# Mutating a minibinder against a deazaflavin-dependent oxidoreductase

The target is a nitroreductase family deazaflavin-dependent oxidoreductase from Actinomycetes.

Target sequence: MTQPDDYVPSLFPSVRDQVALYEATDGREGGTLEGRPVVILTHRGARSGKLRKTPVMRIELGPGYLVVASYGGAPNHPSWYHNLIANPLVLVRDGDTLRSMVAREAAGPEKAALWETADAAWPHFPEYRASTTREIPLLVLEPPG

Starting minibinder, 90 residues: MSKRMMNALIAEMFDIIEVLVEGEPIDAKGFLKALRKMSKKDYKEYKKKMKKFVLEMDPEIIKNLIKKLKKSGDKDQREIAEVLLEVLAA

This is the structural model for those sequences.
Amino acid sequence: MTQPDDYVPSLFPSVRDQVALYEATDGREGGTLEGRPVVILTHRGARSGKLRKTPVMRIELGPGYLVVASYGGAPNHPSWYHNLIANPLVLVRDGDTLRSMVAREAAGPEKAALWETADAAWPHFPEYRASTTREIPLLVLEPPG
Amino acid sequence: MSKRMMNALIAEMFDIIEVLVEGEPIDAKGFLKALRKMSKKDYKEYKKKMKKFVLEMDPEIIKNLIKKLKKSGDKDQREIAEVLLEVLAA
Repeated sequence: MTQPDDYVPSLFPSVRDQVALYEATDGREGGTLEGRPVVILTHRGARSGKLRKTPVMRIELGPGYLVVASYGGAPNHPSWYHNLIANPLVLVRDGDTLRSMVAREAAGPEKAALWETADAAWPHFPEYRASTTREIPLLVLEPPG
Repeated sequence: MSKRMMNALIAEMFDIIEVLVEGEPIDAKGFLKALRKMSKKDYKEYKKKMKKFVLEMDPEIIKNLIKKLKKSGDKDQREIAEVLLEVLAA
């Protein structure tokens, strides 16, 4: 199986190899983060435009996904957040499916409601919010169109 | 410091390294502040854990990154270089 010419794998073999294993096994292996299922998010660098792949927690939201830029409560947003804001057309690999999605950032009352969805999926998110002063972004991945 | 926060700061350094190797912009102020606030014990543990992952990288890539960051006009990038040197020496 070949990778796109502009794909930049992680510099850390353990991360790179998890992504490769997930894709080779349709998510049957490499498919968890802290015991929770992941999807593989394919996104483009905000400046370079080069293709990156990142496991993120799998949270279904209607025909798409909710992705939480919590980074375990770390003080800065993950780089994939900035990539999605700059380049919102992404691919989501969920097991054996690969779909195009368009990212948008949730705000206001929608964000408040989506936190309820997120917290139901992963009950440690309130701890992450308490661990940092940054406003943790929530992004909705929707089918194009 | 909790295990979760330790792991989050390790993951954030992965991200910082990859962004900087590719020449992407990054704001590392919050990350560096978090490292400076660590107890001596926690920072020793952080360096030990981070070293394990840095040693998995291509050594030429990490060496070239450190050299570039040490010469940077950005003080935060120079501080990241110092952290990486301390990690390798841990």

The site is built largely from loops. Binder helix 1 runs from target Y128 and S131, along the stretch from Y71 to S79, to a hydrophobic patch at target L11 and F12. Binder helix 3 also reaches that patch, while the loop after helix 1 meets target R47 and S48.

Nobody measured binding here: all structures and outcomes are computed predictions. Each candidate is made from the current lead, initially the starting design, and compared with it. All mutations are in the binder.

## A11L

For A11L, predicted affinity stays level with the current lead. This helix 1 position hydrogen-bonds to target Y71 through its backbone, which leucine does just as alanine does. The larger side chain finds no new partner, and A11 stays.

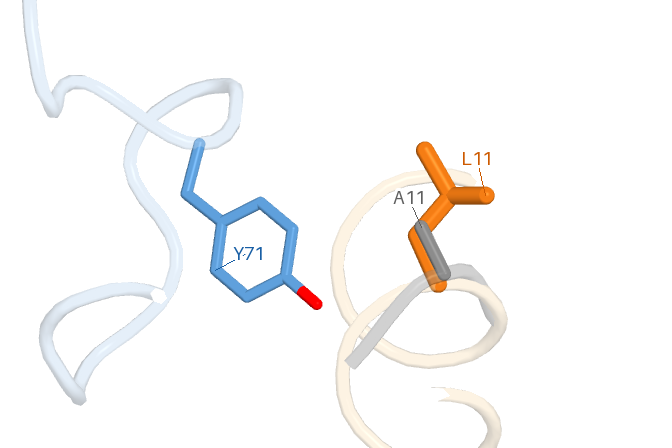
A11L beside target Y71, with the old side chain in gray, the new one in orange and the target in blue. Here and below, any dashes link polar atoms that lie close in one sampled model; the text counts only contacts that most of the models share.

## R4K

R4K is predicted to perform worse than the current lead. In helix 1, arginine rests against target Y128 and hydrogen-bonds to S131 and the G72 backbone. Lysine trades these for a salt bridge with target E34 and contact with H124. Positive charge alone apparently cannot replace arginine's flat, hydrogen-bonding guanidinium group in this background, so R4 stays.

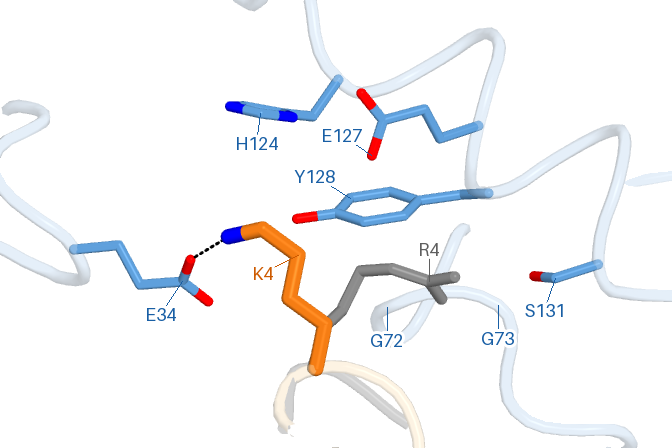
R4K with target residues including E34, G72, H124, Y128 and S131.

## E56S

In the model, E56S seems to leave complex formation unaffected. Serine preserves this helix 3 position's contact with target P13, suggesting that the contact needs no charge. Binder R4 loses its hydrogen bonds and picks up target H124, with no evident net cost. The mutation is not kept.

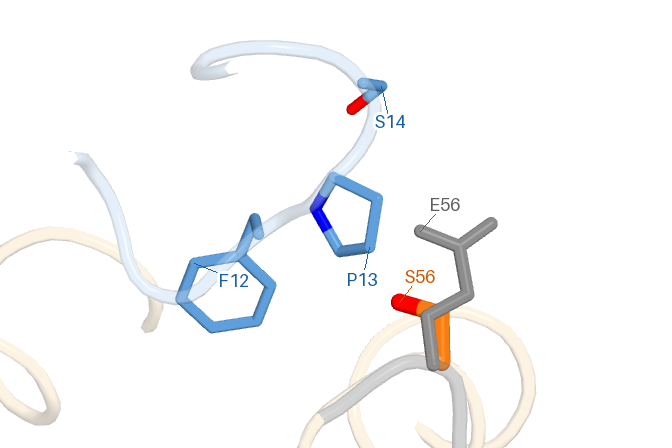
E56S next to target F12, P13 and S14.

## R4Y+V21W

With R4Y+V21W, expected affinity is about that of the current lead. Tyrosine gives up arginine's hydrogen bonds but lies among target W122, H124 and Y128, bonding to H124. At the other end of helix 1, tryptophan touches target L11 as valine does. The individual effects cannot be separated, and neither mutation is carried forward.

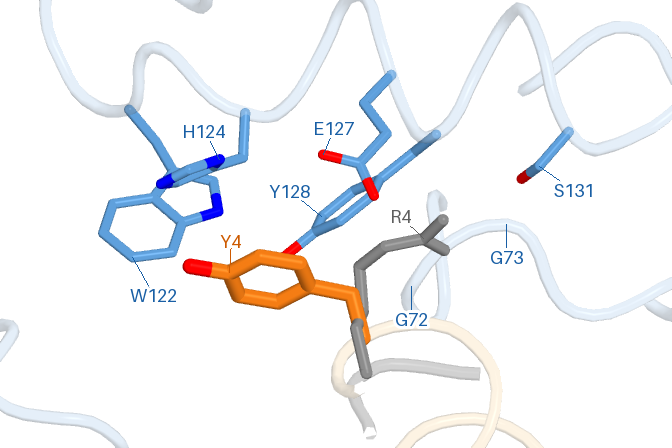
R4Y with target residues including W122, H124 and Y128.

## E12K

E12K fares worse than the current lead in the prediction. Midway along helix 1, glutamate lies against target Y71 and N76 and hydrogen-bonds to N76. Lysine keeps the packing but bonds to the target H77 backbone instead. Other contacts shift both ways, with binder F14 losing target V15 and binder M50 losing target F12. The longer, positive side chain may fit this loop poorly, and it is dropped.

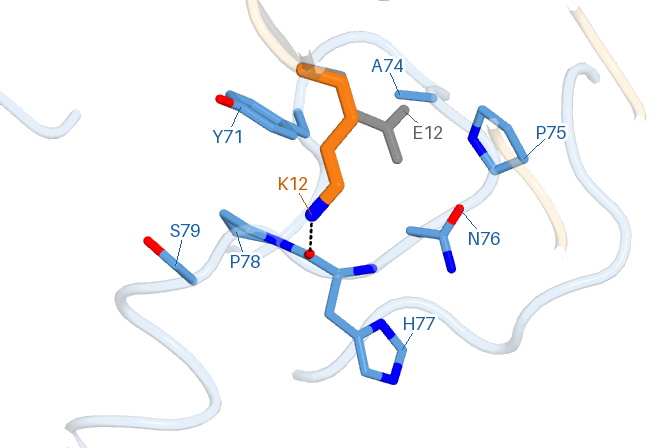
E12K with target Y71 and the stretch from A74 to S79.

## G23N+A28I

Relative to the current lead, G23N+A28I is predicted to favor complex formation. Both positions are in the loop after helix 1. G23 has no consistent partner, whereas N23 makes a backbone hydrogen bond to target R47. Position 28 only grazes target N76 before and after.

Nearby, binder E22 gains contact with target V8, and binder E24 reaches target G45 and bonds to the A46 backbone. Replacing a flexible glycine may settle the loop, though neither mutation is tested alone. Both go into the new lead.

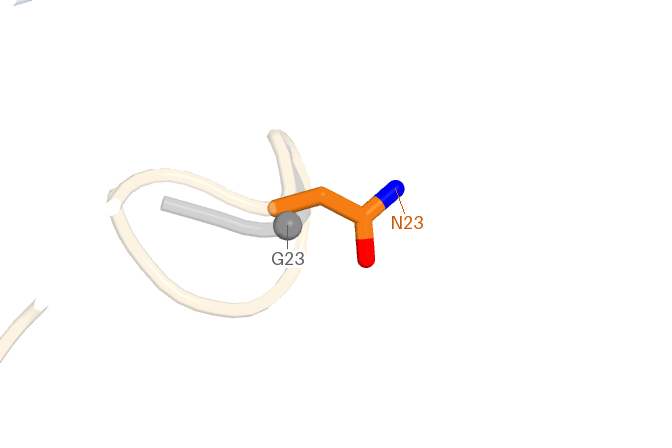
G23N, with no target residue near enough to be drawn.

## D15L

For D15L, predicted affinity falls sharply. This helix 1 aspartate sits against target Y71 and S79 and hydrogen-bonds to both, including the S79 backbone. With leucine, the model cannot place the binder reliably, so there are no new contacts to interpret. The likely problem is that a hydrocarbon side chain cannot accept those bonds. D15 stays.

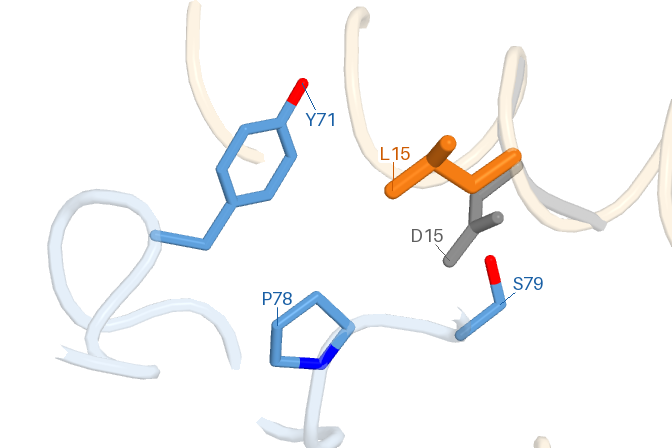
D15L with target Y71, P78 and S79.

## F53W

F53W performs on par with the current lead in the model. From helix 3, phenylalanine touches target F12, and the larger indole extends to P13 and S14 too. However, binder I17 loses target F12, and binder R4 changes partners. The extra bulk may simply redistribute packing, and F53 is retained.

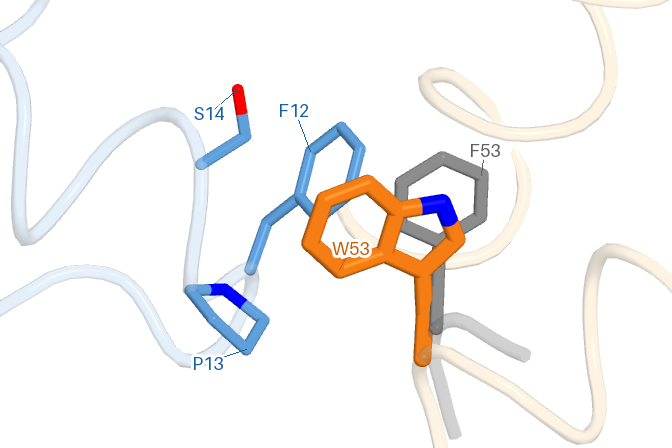
F53W beside target F12, P13 and S14.

## F14M

F14M appears to favor the modelled complex over that of the current lead. Both side chains reach from helix 1 to target F12, and the visible gain is elsewhere: binder E56 now hydrogen-bonds to target S14. Flexible methionine may fit around the target's ring in a way that lets helix 3 settle, though the contacts do not establish this. M14 is carried forward.

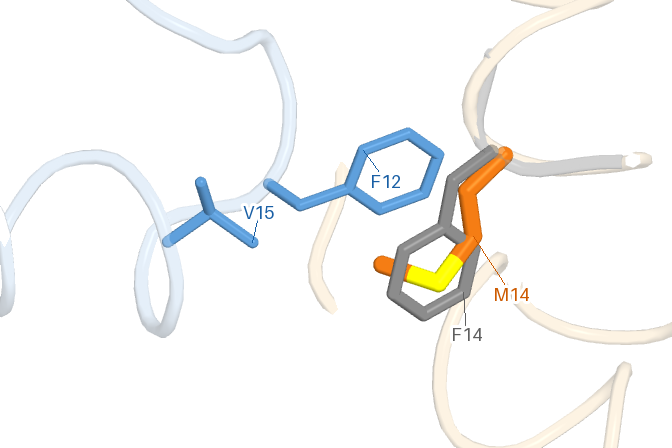
F14M with target F12 and V15.

## R4K+M14K

For R4K+M14K, computed affinity holds level. K4 touches target H124 and loses arginine's contacts with G72, Y128 and S131. K14 still lies against target F12, presumably through its aliphatic stem. R4K alone is unfavorable in the starting design, so either its cost depends on the background or M14K offsets it. The contacts do not say which, and the lead is unchanged.

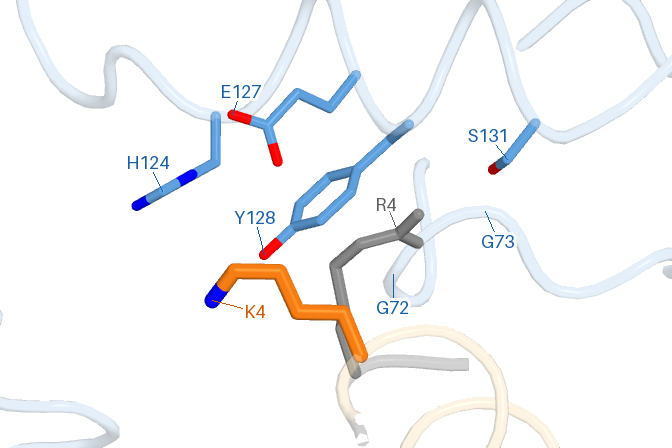
R4K with target residues including G72, H124, Y128 and S131.

## E12Q

E12Q is predicted to outperform the current lead. Glutamine keeps contact with target Y71, A74 and N76 and the bond to the N76 backbone, but loses P75 and the other N76 bond. Meanwhile, the backbones of binder G30 and F31 in helix 2 gain hydrogen bonds to target N76. Target Y71 gains packing from binder A11 and loses its bond to binder D15.

Since lysine does worse here, removing the negative charge is probably not the whole story. A neutral amide of glutamate's size may leave target N76 free to engage helix 2. Q12 joins the lead.

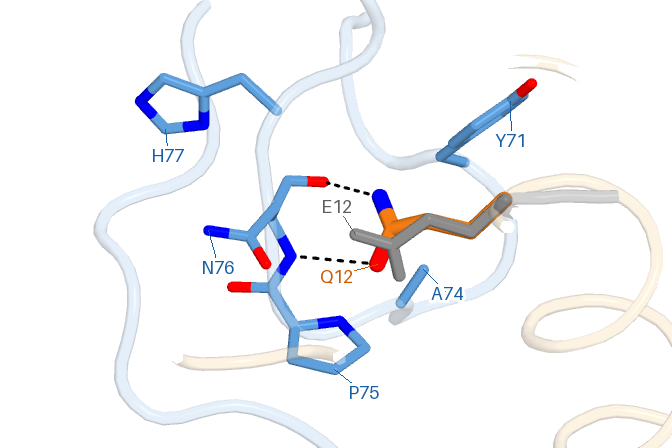
E12Q with target Y71, A74, P75, N76 and H77.

## E18D

E18D seems to make no difference to predicted complex formation. The shorter acid still hydrogen-bonds from helix 1 to target S10 and the L11 backbone, and still touches F12, losing only its packing against L11. The preserved polar contacts may explain the tolerance. E18 stays.

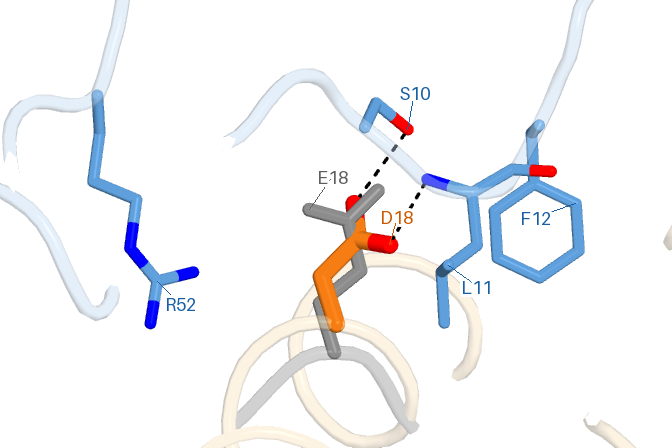
E18D with target S10, L11, F12 and R52.

## D15M+M57A

With D15M+M57A, expected affinity drops below that of the current lead. M15 fits against target Y71, P78 and S79 but lacks aspartate's bonds to S79. In the loop after helix 3, A57 keeps target F12 but no longer reaches L11, and binder F53 also loses target F12. A cost at position 15 would agree with D15L, but thinner hydrophobic packing could contribute too. Neither mutation is kept.

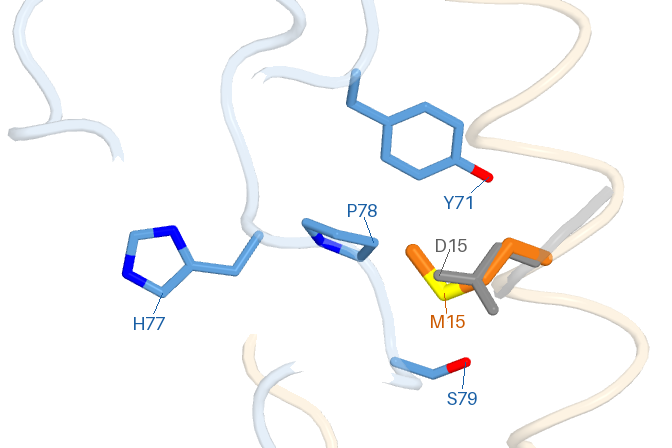
D15M with target Y71, H77, P78 and S79.

## V21M

V21M is computed to perform about as well as the current lead. Methionine, like valine, touches target L11 from the end of helix 1. Together with the earlier tryptophan, this suggests a position that accepts several hydrophobic shapes without rewarding size. V21 remains.

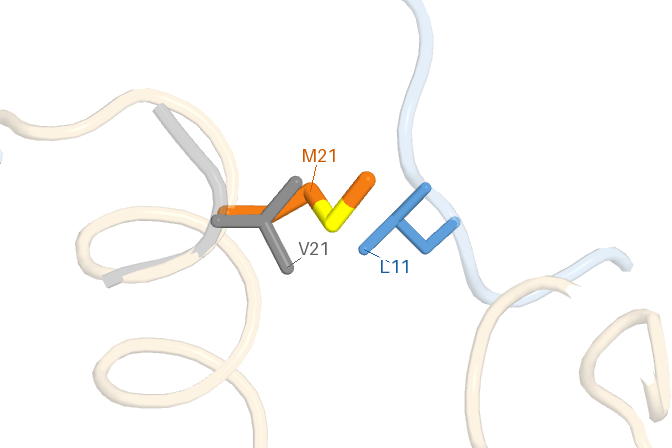
V21M beside target L11.

## E22D

Relative to the current lead, E22D leaves modelled complex formation about the same. At the end of helix 1, glutamate forms a salt bridge with target K50 and touches R52, whereas aspartate pairs with R52. One ion pair plausibly substitutes for the other, and E22 is kept.

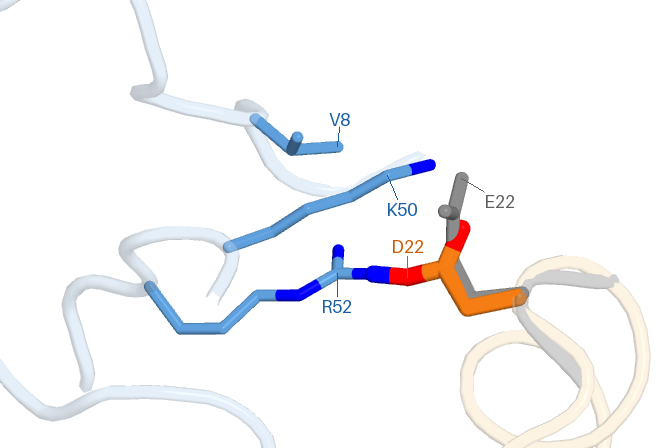
E22D with target V8, K50 and R52.

## F31Y

For F31Y, predicted affinity is essentially unchanged. This helix 2 residue bonds to target N76 through its backbone, so the added hydroxyl has no obvious job. Binder G30 loses its own bond to target N76 without a clear penalty. F31 stays.

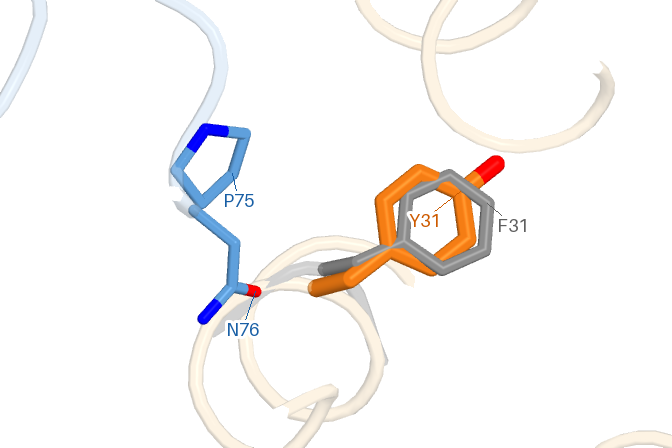
F31Y near target P75 and N76.

## I28H

I28H comes out on par with the current lead in the prediction. Either loop residue only brushes target N76, which may be why the change in polarity matters little. Binder D27 gains a hydrogen bond to target N76, but the candidate does not replace the lead.

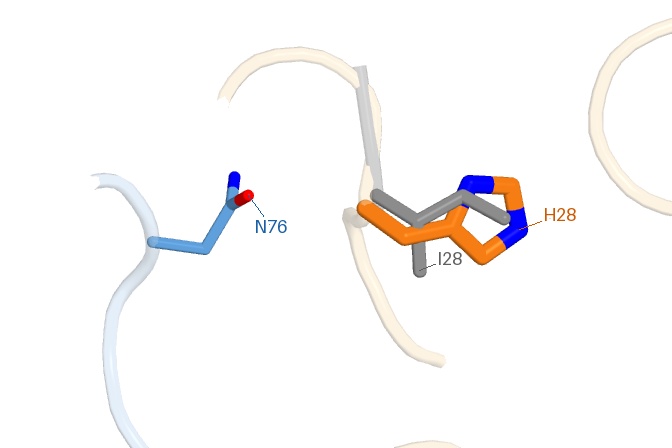
I28H near target N76.

## The best design and what the target wants

The best design carries Q12, M14, N23 and I28, from E12Q+F14M+G23N+A28I. It is predicted to be far better than the start, with a confidently modelled interface.

Final sequence: MSKRMMNALIAQMMDIIEVLVENEPIDIKGFLKALRKMSKKDYKEYKKKMKKFVLEMDPEIIKNLIKKLKKSGDKDQREIAEVLLEVLAA

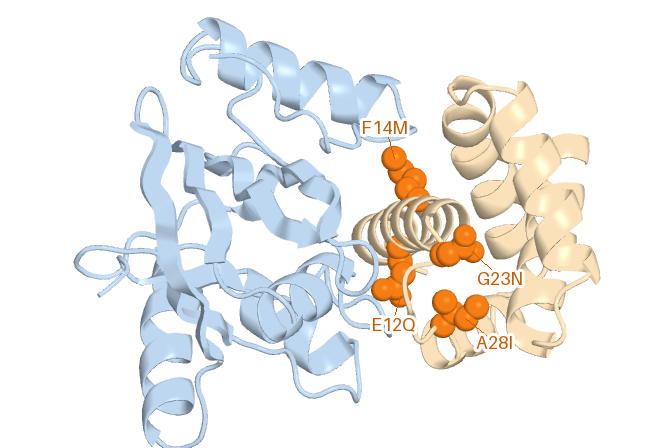
The whole final complex, with the target in pale blue, the binder in pale orange and side chains that differ from the start as orange spheres.

The predictions favor a polar middle on helix 1: aspartate at binder position 15 to hydrogen-bond with target S79, and neutral glutamine at 12 beside target N76. Around target L11 and F12 they favor hydrophobic cover, supplied by binder M14, I17, V21, F53, M57 and I61. Methionine is preferred to phenylalanine at 14, while extra bulk at 21 or 53 brings no predicted gain.

Either acid serves at binder positions 18 and 22, facing target S10 and the K50/R52 pair respectively. Binder N23 and I28 are favored as a pair, with N23 and E24 engaging the target loop around R47. Arginine is the safer choice at 4, although its partners vary and end up as target E34, H124 and Y128.

The models argue most strongly against a hydrophobic replacement for D15, and also against lysine at 12.